Q: How can a small helical binder grip helices where exposed methionine, isoleucine and proline lie among polar and charged side chains? The target is a bacterial carboxymuconolactone decarboxylase-like domain-containing protein.

Target: MTLVRPKSREQLPETEPIFSMVEASMGFVPTSMLTMAHWPELLQTFGAFAGNVLNSGKVDPGLKQLIAFVISNSAGCRYCQAHTSHSAAKRGVSVEKINAAFEFETSDLFDEAERAALRVALHAGMVPNAVEPTHMAALNEHYTARQCVEIVAVISLFGYLNRWNDTMASTLEDKPVSFASTNLPSWEIGKHA

Starting minibinder: RTLDELKAIGEKAASKVLSPKDVKEFMKEFKDYLAKNGYTDKDFDEAATIFMNMYYEFKKRKR

A: It has to cover greasy surface without stranding polar groups. All structures and outcomes here are computed, with no experimental confirmation.

Q: What does the binder mutant A13T/K42I/D45V do?

A: Predicted affinity increases greatly, making this the running best. In helix 1, T13 gains a hydrogen bond to target S20 and touches target E16 and P17. Loop residue 42 leaves target P61. In helix 3, V45 gives up a hydrogen bond to target S25 and a salt bridge to target R91. The binder also shifts, losing helix 2 contacts, so no single edit earns the credit.

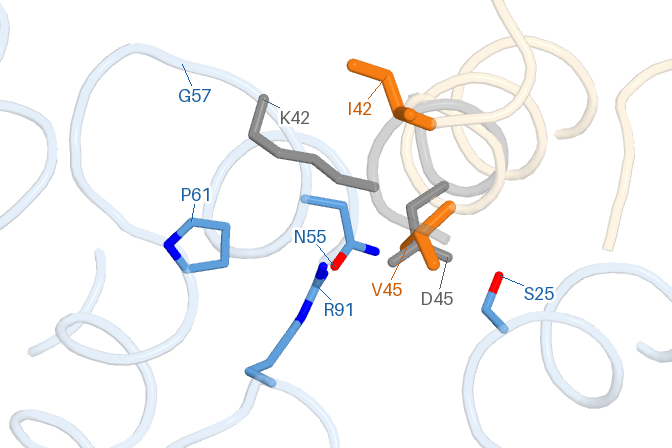
D45V and K42I with target S25, N55, P61 and R91, old side chains in gray, new in orange and the target in blue. Dashes in these pictures mark polar contacts in a single prediction; only those that persist from model to model count as bonds in the text.

Q: Building on that, what about G10A/T13A/T49F/N53F?

A: Computed binding goes down sharply. A10 rests against target M21, but the other edits remove hydrogen bonds to target S20, N55 and N52. The added rings apparently fail to compensate.

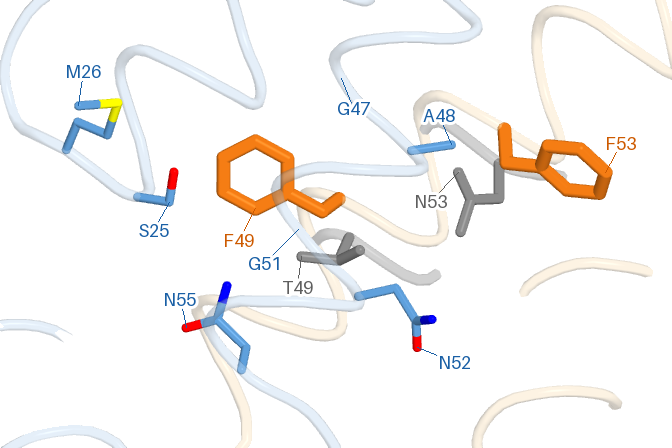
T49F and N53F with target G47, A48, G51, N52 and N55.

Q: And L6F/T13S/Y55V?

A: The predicted effect is strongly negative. In the running best, L6 covers target M21, while Y55 lies against target P17 and I18. Resizing them may spoil the fit, but the mutant cannot be placed reliably enough to tell.

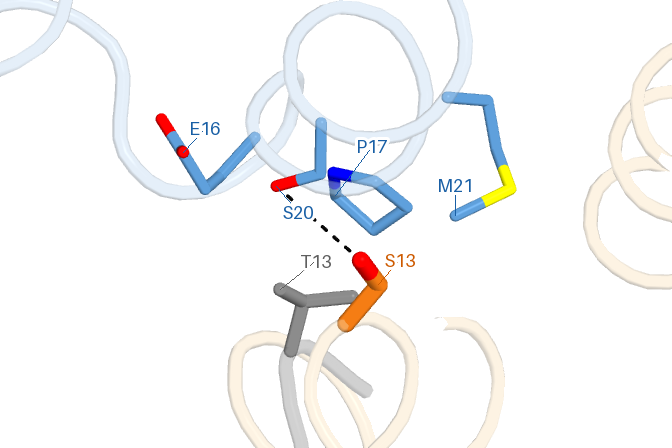
T13S with target E16, P17, S20 and M21.

Q: How does T13A/V45D/T49S fare?

A: Predicted affinity decreases steeply, and no dependable binding arrangement emerges. Alanine cannot supply T13's hydrogen bond to target S20, though the three edits cannot be judged separately.

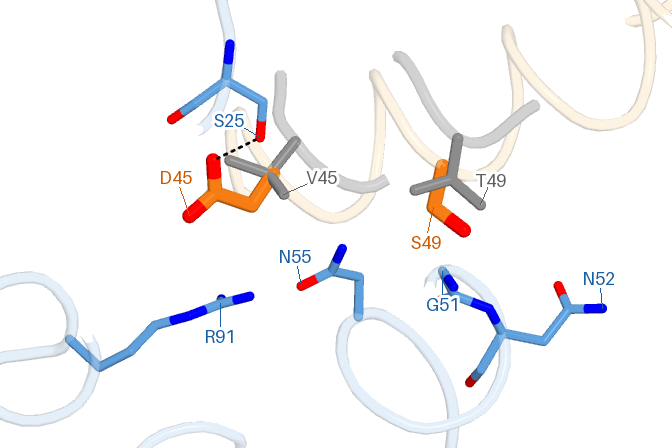
V45D and T49S with target S25, N55 and R91.

Q: What about M52V alone?

A: Computed binding goes up, and the edit joins the running best. This helix 3 valine still meets target I18 and M21 but no longer reaches target V22. A few contacts elsewhere also vanish, leaving the gain unexplained.

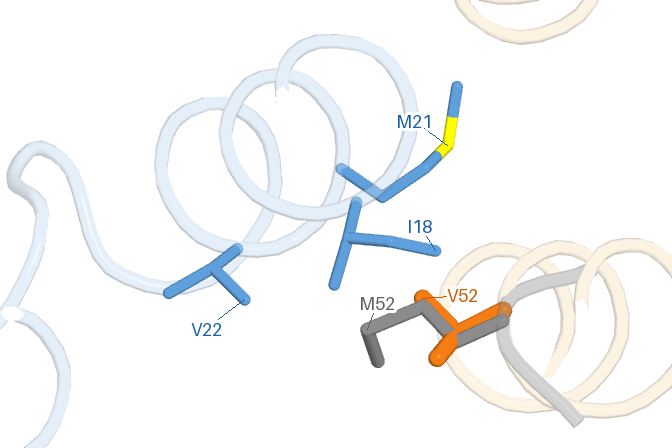
M52V with target I18, M21 and V22.

Q: What follows from A14L/V45D/T49S/V52M?

A: The predicted effect is positive, and all four edits carry forward. L14 settles against target P17, which alanine only grazes. D45 regains its bonds to target S25 and R91, and binder D43 also pairs with that arginine. S49 keeps the hydrogen bond to target N55, and M52 reaches target V22 again. This mutant differs from the T13A/V45D/T49S mutant only in having T13 and L14, suggesting that helix 1's grip matters.

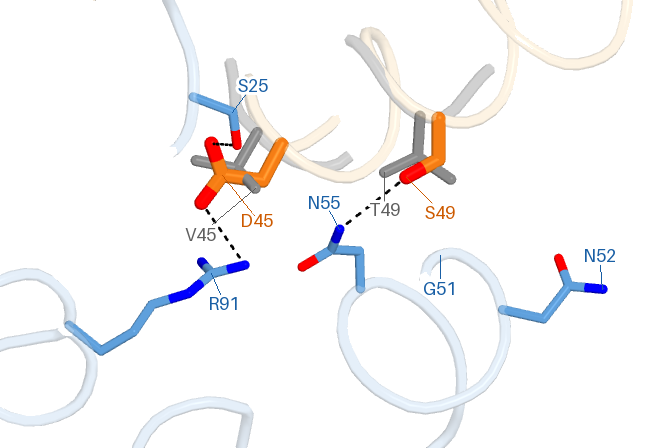
V45D and T49S with target S25, G51, N55 and R91.

Q: Does N53E change anything?

A: Predicted affinity is about level, so the running best stays. Either side chain leans on target A48, and the new charge finds no salt bridge.

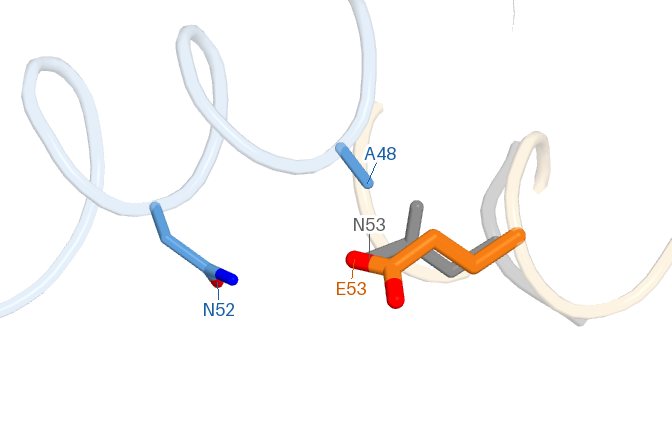
N53E with target A48 and N52.

Q: And R1Q/T13A/Y39L?

A: Computed binding is essentially unchanged, and the edits are not kept. A13 loses the hydrogen bond to target S20, while Q1 gains one to the backbone of target A24, possibly offsetting it. Loop position 39 makes no lasting contact either way.

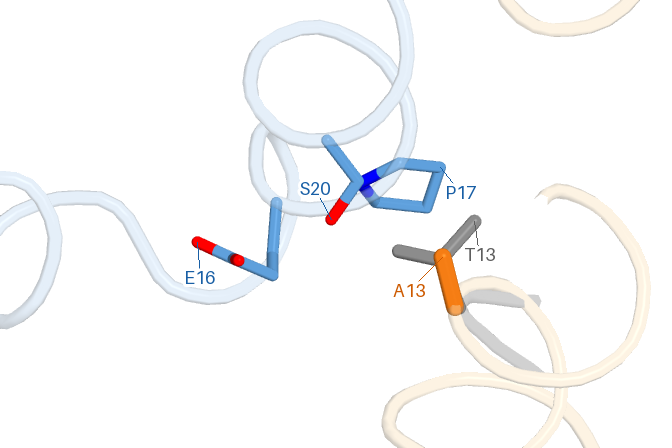
T13A with target E16, P17 and S20.

Q: What about R1Q/T13A/I42K?

A: The predicted effect is strongly negative, with no trustworthy placement on the target. Since the previous mutant tolerates R1Q/T13A, suspicion falls on I42K, although Y39L is also absent. Binder I42 has no stable target contact to explain this.

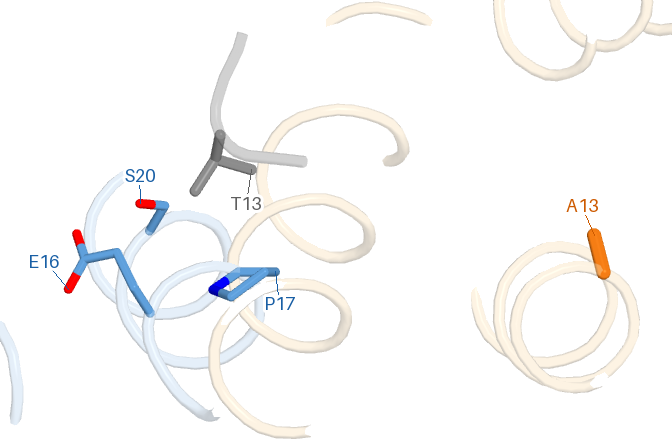
T13A, overlaid on the earlier design's pose, with target E16, P17 and S20.

Q: How does R1K/I9V/F44Y/E46R compare?

A: Predicted affinity decreases. K1 bonds to the backbone of target A24, and V9 still meets target M21, but Y44 loses phenylalanine's contact with target S25. R46 stays against target N55 and S56 with its charge reversed, which may be unwelcome in the region of target R91.

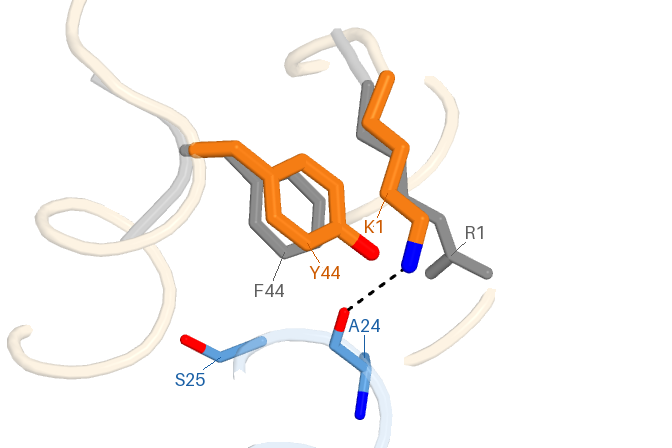
R1K and F44Y with target A24 and S25.

Q: What does L14I do?

A: Computed binding goes down a long way. Both isomers touch target P17, but binder Y56 loses target I18. Isoleucine branches nearer the backbone and suits helices less well, so it may disturb how the binder's helices sit together.

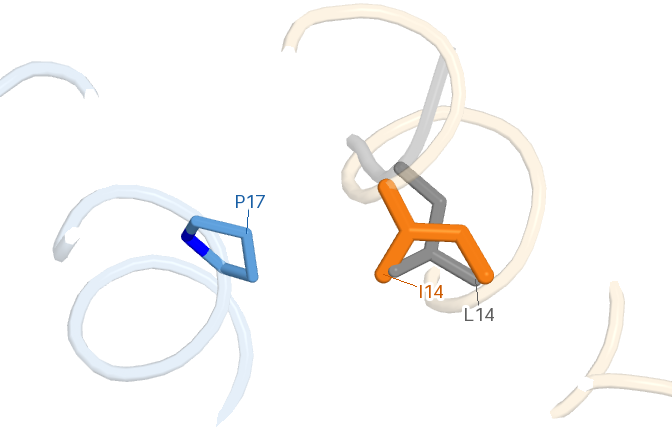
L14I with target P17.

Q: And R1S/D43E/M52N/Y55N?

A: There is a large decrease in predicted affinity. E43 keeps the salt bridge to target R91, and position 1 has little contact to lose. However, binder N52 puts a polar amide against target I18 and M21, and binder N55 loses tyrosine's backbone bond to target E14 and most of its packing. Poorer coverage of the greasy patch is a likely cause.

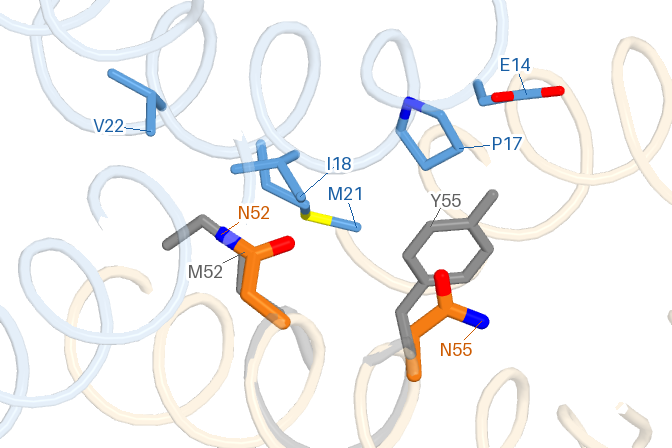
M52N and Y55N with target E14, P17, I18, M21 and V22.

Q: What happens with T13A/I42K/K59I?

A: Computed binding goes down markedly. I59 trades a salt bridge with target E14 for contact with target Q44. The binder shifts, with helix 1 losing target P17 and M21, helix 2 taking its place, and K42 touching target P61. This resembles the starting arrangement, which also has A13 and K42, so that pair may help determine which face binds.

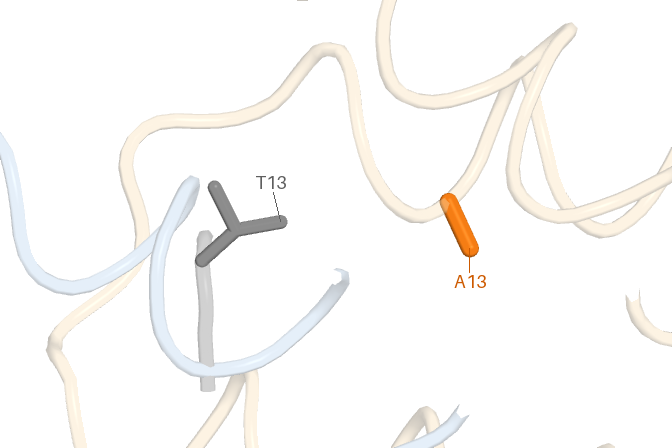
T13A, with the old binder overlaid on the new pose and no target residue near enough to draw.

Q: What about V17G/E46T/F51Y?

A: The effect is predicted to be strongly negative. Glycine removes binder V17's contact with target P17 and may loosen helix 1. T46 bonds to the backbone of target N55, and Y51 still meets target M21, but binder Y55 and Y56 both lose target I18. New hydrogen bonds seem not to repay the lost packing.

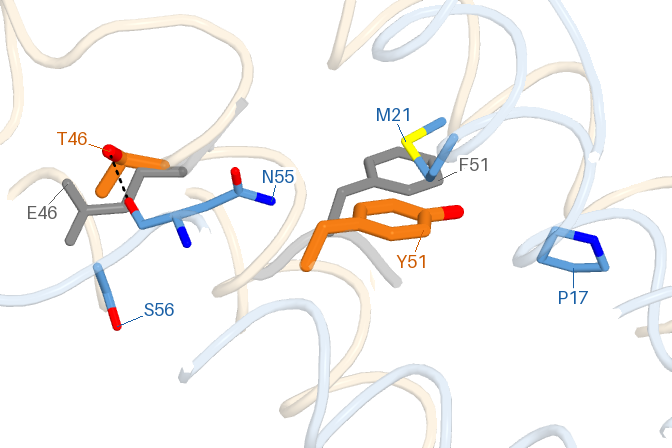
E46T and F51Y with target P17, M21, N55 and S56.

Q: How does D45Q/M52W/Y56I fare?

A: Predicted affinity decreases greatly. Q45 forfeits the bonds to target S25 and R91, while I56 keeps tyrosine's partners. W52 spreads toward target L43, Q44 and G47 but leaves target M21, so a broader footprint need not be a better one.

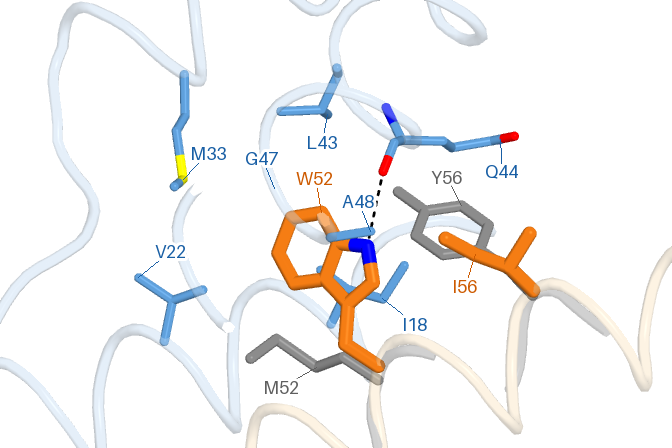
M52W and Y56I with target I18, V22, L43, Q44 and G47.

Q: And D43E/F51L/Y56F?

A: Computed binding goes down. The edited residues keep their target partners: R91 for E43, M21 for L51, and I18 and Q44 for F56. Binder M52 slips from target V22 toward target G47, but the contacts offer no clear explanation.

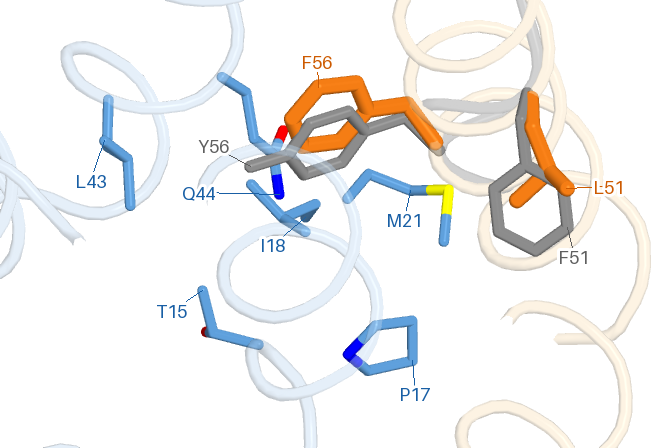
Y56F and F51L with target I18, M21 and Q44.

Q: Which design is best overall?

A: The one reached through A14L/V45D/T49S/V52M. Its net edits are A13T/A14L/K42I/T49S, its modelled interface is confident, and its predicted affinity is far above the starting design's.

Final sequence: RTLDELKAIGEKTLSKVLSPKDVKEFMKEFKDYLAKNGYTDIDFDEAASIFMNMYYEFKKRKR

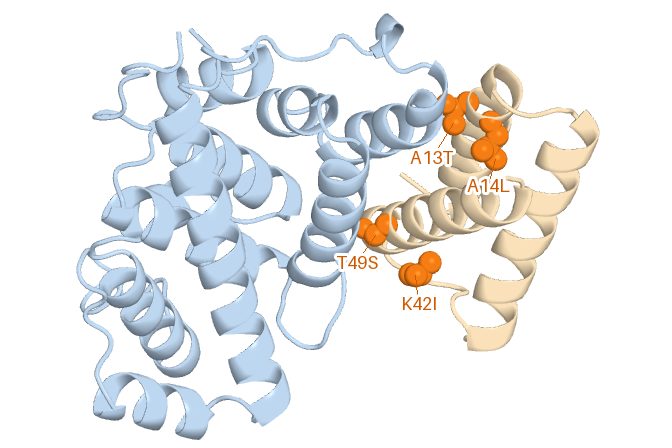
The final complex, with the target pale blue, the binder pale orange and side chains that differ from the start as orange spheres.

Q: What does this target want from a binder?

A: The predictions favor hydrophobic cover over target P17, I18 and M21, supplied by binder L6, I9, L14 and V17 in helix 1 and F51, M52, Y55 and Y56 in helix 3. Shape counts, since position 14 prefers leucine to isoleucine, while 52 accepts methionine or valine.

Around that patch, the favored design pairs binder T13 with target S20, S49 with target N55, acidic D43 and D45 with target R91, and basic K59 with target E14. Some of these links are dispensable, as A13 and V45 each work in certain settings.

The predictions argue against combining A13 with K42. More tentatively, because these edits come in groups, they disfavor glycine at binder position 17, asparagine or tryptophan at 52, small side chains at 55, and phenylalanines at 49 and 53.